# Substitutions in a nanobody against a winged helix-turn-helix regulator

The target is a winged helix-turn-helix transcriptional regulator from a Bacillota bacterium.

Target sequence: MRELVRVYKALSDESRLRILAALADTRYGVCDLARHLGLSQPTLSHHLKILRDTGLVSAERDGPSTYCTLNAEAFERYGICIDKLLTRCRQTAWKTTTE

Starting nanobody, numbered sequentially: QVQLVESGGGLVQAGGSLRLSCAASGRPISDYAMGWFRQAQGKEREFVATILGRLGRTYYTNSVKGRFTISRDDATNTVYLQMNSLKPEDTAIYYCAALSGGGGGDYFRRGEYPYWGQGTQVTVSS

Co-folded model of the target and the binder:
């Protein structure tokens, strides 16, 4: 129960939702993610720590760089539909094909 | 890091269909924005379609909407482009490309993609 509260508190921040929206599209190196979002690296590191402590984001070294990825399994474990959560944050068409 | 190999090109009559495949190795394709681009003779390489990351959102250039479908199979690490109702203007070399972060979110520009396959020729006869 307290773990779920920590997860929802981690999601209750505009910058952290923007981080998750970016990671939903591709993995990012930390520097590239900060640049993409217009955040200072210390600010990004703060938010990433919160997201990593909940298991929603993972970090992995790949060569000289550290990459962040979204942990879809963690969202599923907490019963959170990330597509619905992020719909308005991205402001991009969810479906681009007309039938 | 990621290596891409296209297949499935060929000669087809107008109105016909082809399915292109892009086999990836090295990293899971769900970590990347995966794109299809094409280059007709004498023209610049242009965006066709992309499928994004863990959620699999798709985008298409206007001229192929409703005719082409991008998809992927994470278990086989393969991206597909189903091309239906082909037209002579679809004739081109089709390239698979992959992008992880660093492009500022512009998945439509070829210059943002560091990883490319060798290309597969698609020829649509009238």
């Amino acid at each position: 129960m307290r773990e779920l509260v920590r997860v929802y508190k981690a999601l209750s921040d505009e910058s952290r939702l923007r981080i998750l929206a970016a990671l939903a599209d591709t993995r990012y190196g930390v520097c590239d993610l900060a640049r993409h979002l217009g955040l200072s690296q210390p600010t990004l590191s703060h938010h990433l720590k919160i997201l990593r402590d909940t298991g929603l984001v993972s970090a992995e070294r790949d060569g000289p760089s550290t990459y962040c990825t979204l942990n879809a399994e963690a969202f599923e474990r907490y019963g959170i539909c990330i597509d619905k959560l992020l719909t308005r944050c991205r402001q991009t068409a969810w479906k681009t094909t007309t039938e | 890091q990621v290596q891409l190999v296209e297949s499935g090109g060929g000669l087809v009559q107008a109105g016909g269909s082809l399915r292109l495949s892009c086999a990836a190795s090295g990293r899971p394709i769900s970590d990347y924005a995966m794109g299809w681009f094409r280059q007709a003779q004498g023209k610049e390489r242009e965006f066709v379609a992309t499928i994004l990351g863990r959620l699999g959102r798709t985008y298409y250039t206007n001229s192929v909407k409703g005719r082409f479908t991008i998809s992927r199979d994470d278990a086989t690490n393969t991206v597909y482009l189903q091309m239906n109702s082909l037209k002579p203007e679809d004739t081109a070399i089709y390239y698979c490309a992959a992008l992880s972060g660093g492009g500022g979110g512009d998945y439509f520009r070829r210059g943002e993609y560091p990883y490319w396959g060798q290309g597969t020729q698609v020829t649509v006869s009238s």

All structures here, and all judgments of whether a substitution strengthens, weakens or maintains binding, are computed rather than measured.

## Round 1: Tyr32Asn/Tyr107Asn

Tyr32Asn/Tyr107Asn ranks worse than the starting design, which remains the parent. Tyr32 in CDR1 grazes target Asp25, Thr26 and Arg27, while Tyr107 in CDR3 rests against target Asp25. With two asparagines, no reliable complex is predicted. The short amides may fail to cover the surface the rings reach, but either substitution could be responsible.

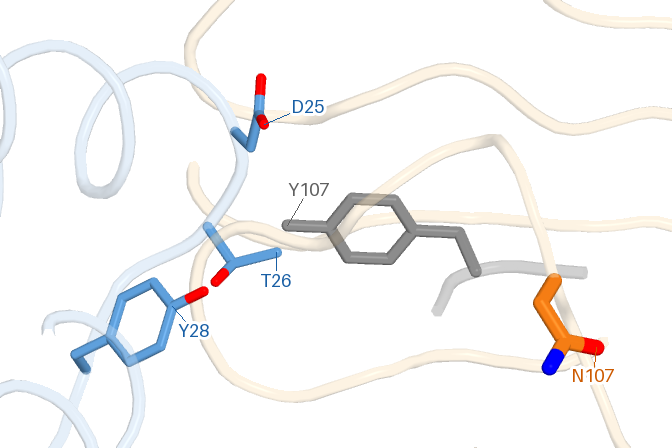
Tyr107Asn, overlaid on the parent's pose, with the old side chain gray, the new one orange, and target Asp25, Thr26 and Tyr28 blue. Here and below, any dashes link polar atoms that lie close in one sampled model; the text follows the consensus of the predictions, so the two can differ.

## Round 2: Asp31Tyr

Asp31Tyr scores below the parent. In CDR1, Asp31 lies against target Arg27, and their backbones share a hydrogen bond. The tyrosine variant cannot be placed with confidence. Its ring may be too bulky for this close backbone pairing.

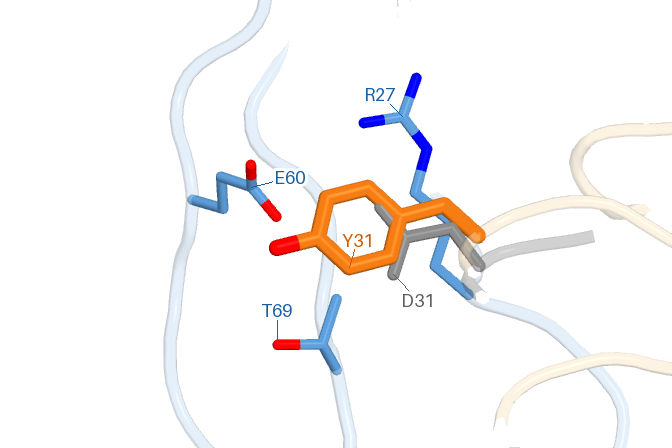
Asp31Tyr beside target Arg27, Glu60 and Thr69.

## Round 3: Asp31Thr/Ser100Phe

Asp31Thr/Ser100Phe is predicted to impair binding and is dropped. Ser100 in CDR3 sits lightly against target Thr26 and Arg27, the stretch that binder Asp31 also meets. Adding a branched side chain and a large ring could crowd this spot, though the variant's pose is too uncertain to tell.

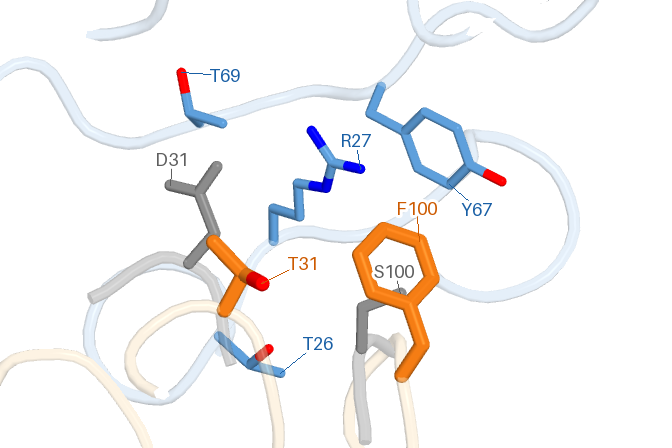
Asp31Thr/Ser100Phe with target Thr26, Arg27, Tyr67 and Thr69.

## Round 4: Asp31Gln

Asp31Gln ranks about level with the parent and is not kept. Glutamine preserves the backbone bond and packing with target Arg27 and also reaches Thr69. Elsewhere, binder Arg54 settles against target Ala72. A negative charge at position 31 thus seems dispensable, which makes shape the likelier problem with tyrosine.

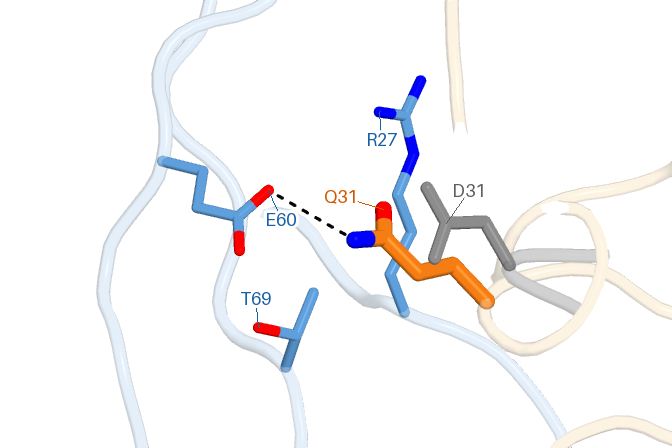
Asp31Gln alongside target Arg27, Glu60 and Thr69.

## Round 5: Arg57Asn/Gly104Phe

Arg57Asn/Gly104Phe leaves the ranking essentially unchanged, so the parent stays. Arg57 in CDR2 lies against target Arg90, bringing two positive charges together. Asparagine removes that pairing but only skims target Asp83 and Arg90. In CDR3, Phe104 firms up a faint contact with target His36. These effects may be small, or may cancel.

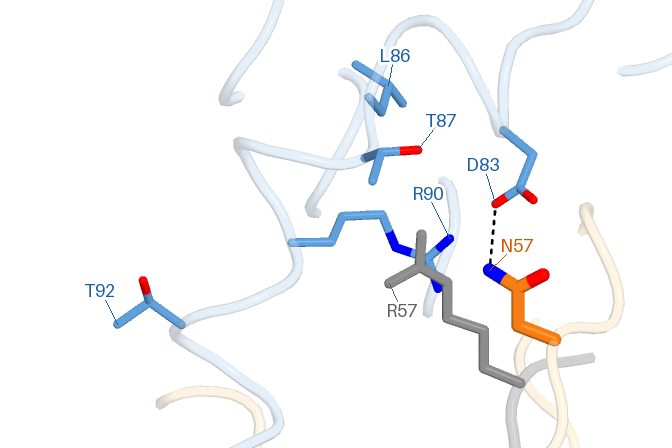
Arg57Asn with target Asp83, Leu86, Thr87, Arg90 and Thr92.

## Round 6: Gly104Asn/Gly105Ser

Gly104Asn/Gly105Ser scores on a par with the parent and is set aside. Both CDR3 glycines only brush target His36. Asn104 finds no lasting partner, and Ser105 just reaches target Tyr28 and His36, so the polar groups appear to add little.

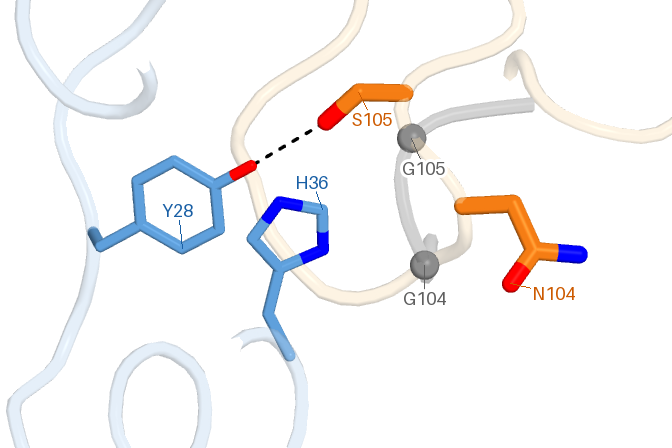
Gly104Asn/Gly105Ser near target Tyr28 and His36.

## Round 7: Leu52Lys/Thr58Tyr

With Leu52Lys/Thr58Tyr, both in CDR2, the design ranks lower and is discarded. Leu52 leans on target Asp25, whereas Thr58 has no consistent contact. Lysine might seem a natural partner for aspartate, yet no dependable pose emerges. Partly burying its charge could be costly, although the new tyrosine cannot be ruled out.

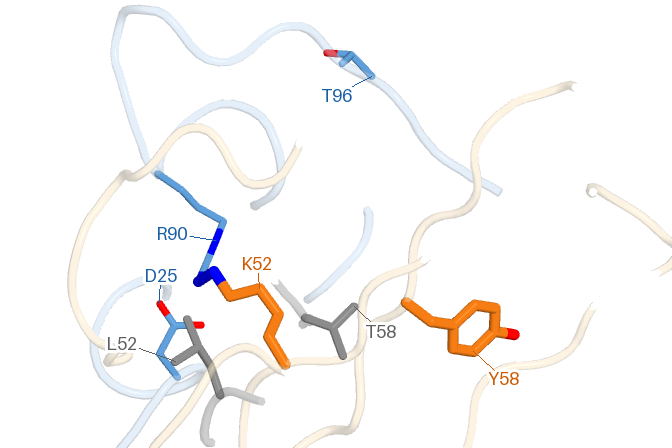
Leu52Lys/Thr58Tyr with target Asp25, Arg90 and Thr96.

## Round 8: Arg54Ile/Tyr59Phe

Arg54Ile/Tyr59Phe ranks better and becomes the parent. In CDR2, Arg54 makes only glancing contact with target Ala24, Thr69 and Leu70. Ile54 nestles against target Leu70 and Ala72, and its backbone hydrogen bonds to that of Ala24. A compact hydrophobic side chain plausibly suits this nonpolar patch better than a long charged one.

Binder position 59 loses a faint touch on target Ala93. The contacts therefore point toward Ile54, but neither substitution is tested alone.

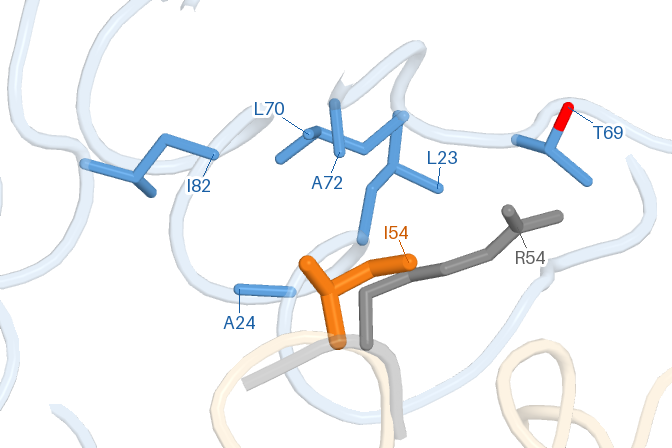
Arg54Ile among target Leu23, Ala24, Thr69, Leu70, Ala72 and Ile82.

## Round 9: Asp31Gln/Tyr107Ile

Asp31Gln/Tyr107Ile is predicted to improve binding, and both substitutions carry forward. Gln31 again contacts target Arg27 and Thr69, now adding a hydrogen bond to Glu60. Position 107 gives up its hydrogen bond and packing with target Asp25 for nonpolar contact with Trp94. Binder Gln1 and Arg27 also gain contacts around target Arg61 and Asp62.

Since Asp31Gln alone is neutral on the earlier parent, the gain may come from Ile107 or depend on the combination.

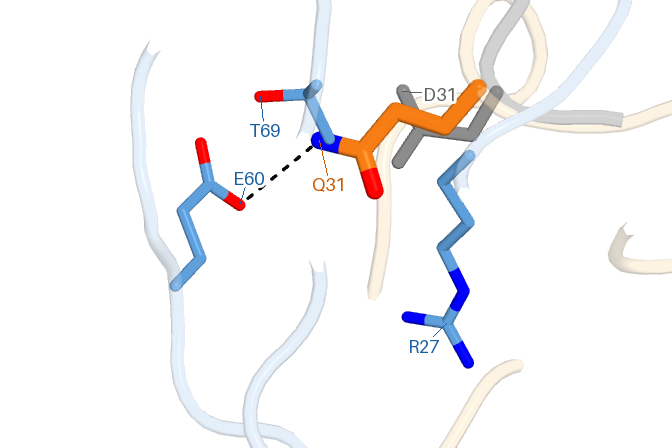
Asp31Gln with target Arg27, Glu60 and Thr69.

## Round 10: Gly104His

Gly104His makes no clear difference to the ranking and is not adopted. In this parent, the Gly104 backbone hydrogen bonds to target Lys95, while histidine holds no stable contact. Bonds from binder Gln31 to target Glu60 and binder Asp106 to target Thr97 also disappear. The contacts do not explain why these losses are tolerated.

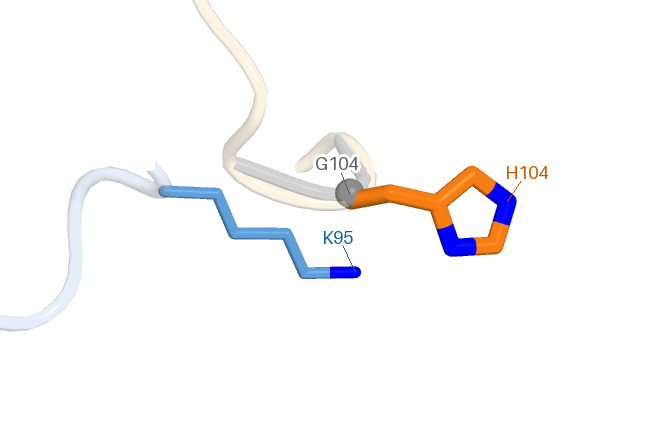
Gly104His next to target Lys95.

## Round 11: Phe108Thr

Phe108Thr scores far above the parent and replaces it. Phe108 in CDR3 simply rests on target Thr96. Threonine keeps that contact, extends it to target Thr97 and hydrogen bonds to the Thr97 backbone. Next door, binder Ile107 gains a backbone-to-backbone bond with target Lys95.

This large gain belongs to a single substitution. The smaller, hydroxyl-bearing side chain probably lets CDR3 lie closely along the target's C-terminal tail and satisfy its exposed backbone groups.

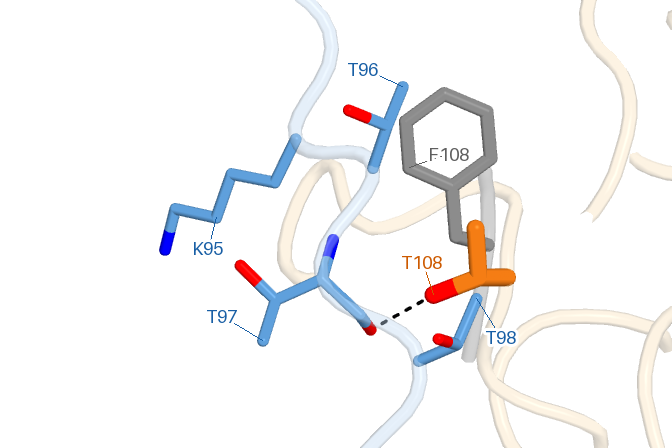
Phe108Thr with target Lys95, Thr96, Thr97 and Thr98.

## Round 12: Leu52Ile/Leu55Pro

Leu52Ile/Leu55Pro ranks far worse than the new parent, which stays. Leu52 now spans target Asp25 and Trp94, while Leu55 fits against target Ala24, Ile82 and Asp83. The variant has no trustworthy pose. Proline restricts the backbone and isoleucine branches close to it, so either could distort CDR2 where it pairs with the target.

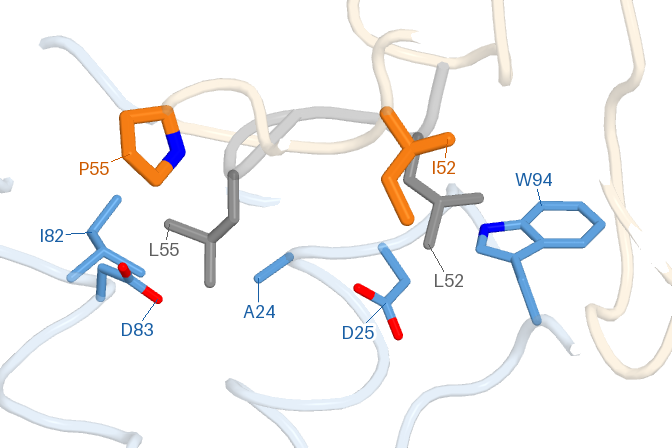
Leu52Ile/Leu55Pro with target Ala24, Asp25, Ile82, Asp83 and Trp94.

## Round 13: Gly102Val

Gly102Val is predicted to impair binding severely and is rejected. Gly102 in CDR3 skirts target Tyr28, Asp32 and Arg35. Valine still grazes the first two, while binder Leu52 loses contact with target Trp94. Such modest changes hardly explain the drop. The loop may need glycine's flexibility beside Gly101, whose backbone bonds to target Thr26 and Arg27.

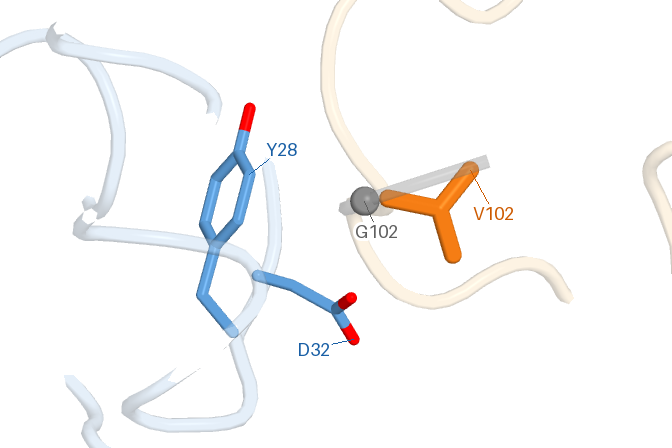
Gly102Val beside target Tyr28 and Asp32.

## Round 14: Tyr32His/Gly102Arg

Tyr32His/Gly102Arg scores far below the parent and is dropped. His32 stays against target Arg27 but lacks tyrosine's hydrogen bond to it. Arg102 only brushes target Asp32 and Arg35, forming no salt bridge. Despite new contacts elsewhere with target Thr26 and Thr98, binder Arg27 loses its bond to target Arg61 and its packing against Asp62. Losing Gly102 may again be costly, but His32 could contribute.

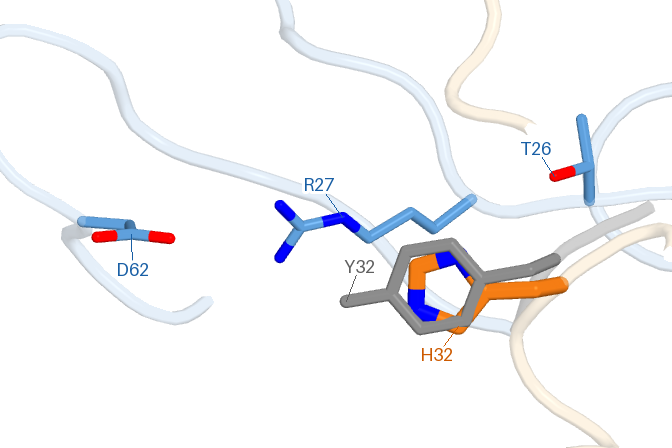
Tyr32His with target Thr26, Arg27 and Asp62.

## Round 15: Leu52Trp/Ile54Val

For Leu52Trp/Ile54Val, the ranking is much lower, and the parent stands. Locally, little seems amiss: Trp52 retains both of leucine's partners and hydrogen bonds to target Asp25, while Val54 still engages target Ala24 and Leu70. However, binder Tyr32 and Ser100 lose interactions with target Arg27, and binder Leu55 loses its packing with target Ala24. The altered side-chain sizes may shift how the whole nanobody sits.

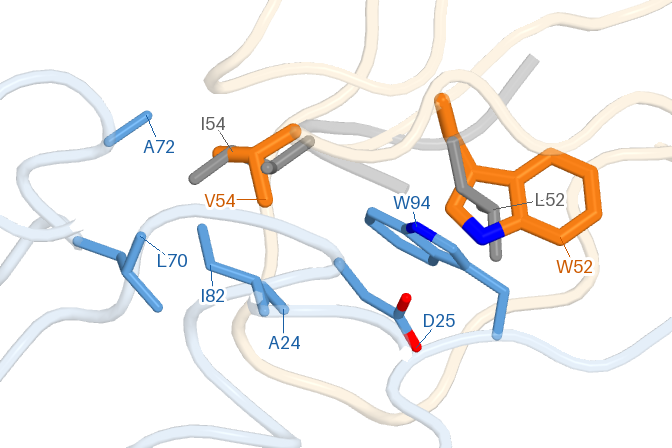
Leu52Trp/Ile54Val among target Ala24, Asp25, Leu70, Ala72, Ile82 and Trp94.

## Round 16: Ser100Arg/Gly102Leu

Ser100Arg/Gly102Leu ranks far lower and is not kept. Ser100 hydrogen bonds to target Arg27 in the parent, so arginine would put bulk and like charge beside that residue. Leucine replaces the lightly contacting Gly102 and may restrict the loop. Both explanations are tentative, since the variant cannot be positioned reliably.

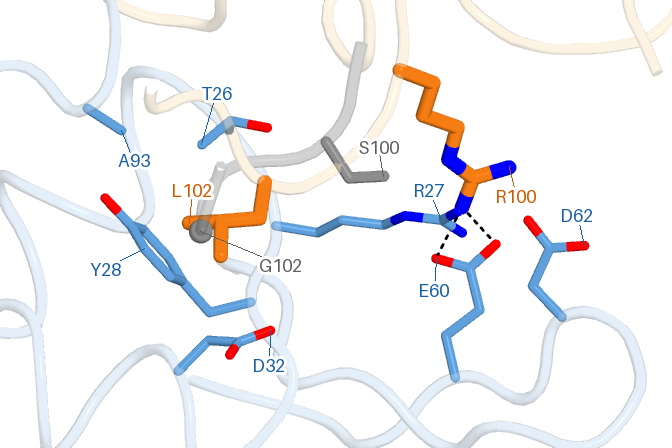
Ser100Arg/Gly102Leu with target Thr26, Arg27, Tyr28, Asp32, Glu60, Asp62 and Ala93.

## Round 17: Ile54Asn/Gly105Tyr

Ile54Asn/Gly105Tyr scores far below the parent, which is retained. Asn54 keeps the backbone bond to target Ala24 but sets a polar amide against nonpolar Leu70. Tyr105 keeps its backbone bond to target Lys95 and adds packing with His36 and Trp94, yet binder Arg27, Ser100 and Gly104 lose hydrogen bonds to the target. A partly buried amide, a displaced CDR3, or both could account for the drop.

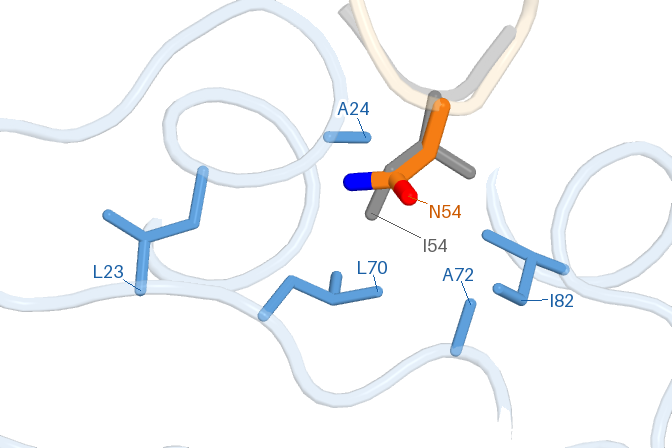
Ile54Asn with target Leu23, Ala24, Leu70, Ala72 and Ile82.

## What the predictions favor

The best design comes from round 11. It carries Asp31Gln/Arg54Ile/Tyr59Phe/Tyr107Ile/Phe108Thr, ranks far better than the start and has a confidently predicted interface.

Final sequence: QVQLVESGGGLVQAGGSLRLSCAASGRPISQYAMGWFRQAQGKEREFVATILGILGRTFYTNSVKGRFTISRDDATNTVYLQMNSLKPEDTAIYYCAALSGGGGGDITRRGEYPYWGQGTQVTVSS

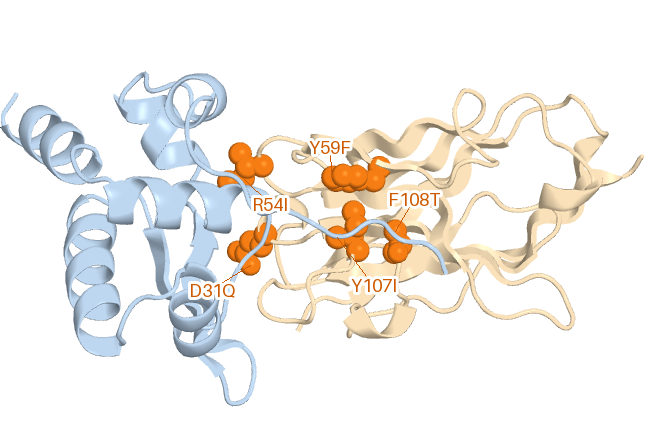
The final complex, with the target pale blue, the binder pale orange and side chains that differ from the start as orange spheres.

The predictions favor backbone pairing with target Ala24 to Arg27 through binder positions 31, 53, 54 and 101. Around this core, they favor a flexible polar residue such as Gln31, the hydrogen-bonding Tyr32 and Ser100 beside target Arg27, and medium-sized aliphatic side chains at Leu52, Ile54 and Leu55. Along the target's tail, the preferred design sets hydrophobic Ile107 against target Trp94 and small, polar Thr108 against target Thr96 and Thr97, with Thr108 the best-supported single choice.

Position 104 tolerates varied side chains, but Gly102 is best left alone, as every variant replacing it ranks far worse. The predictions also disfavor tyrosine at 31 and phenylalanine at 108. On the weaker evidence of paired substitutions, they argue against charge or extra bulk at 52 and 100, polar residues at 54, and proline at 55.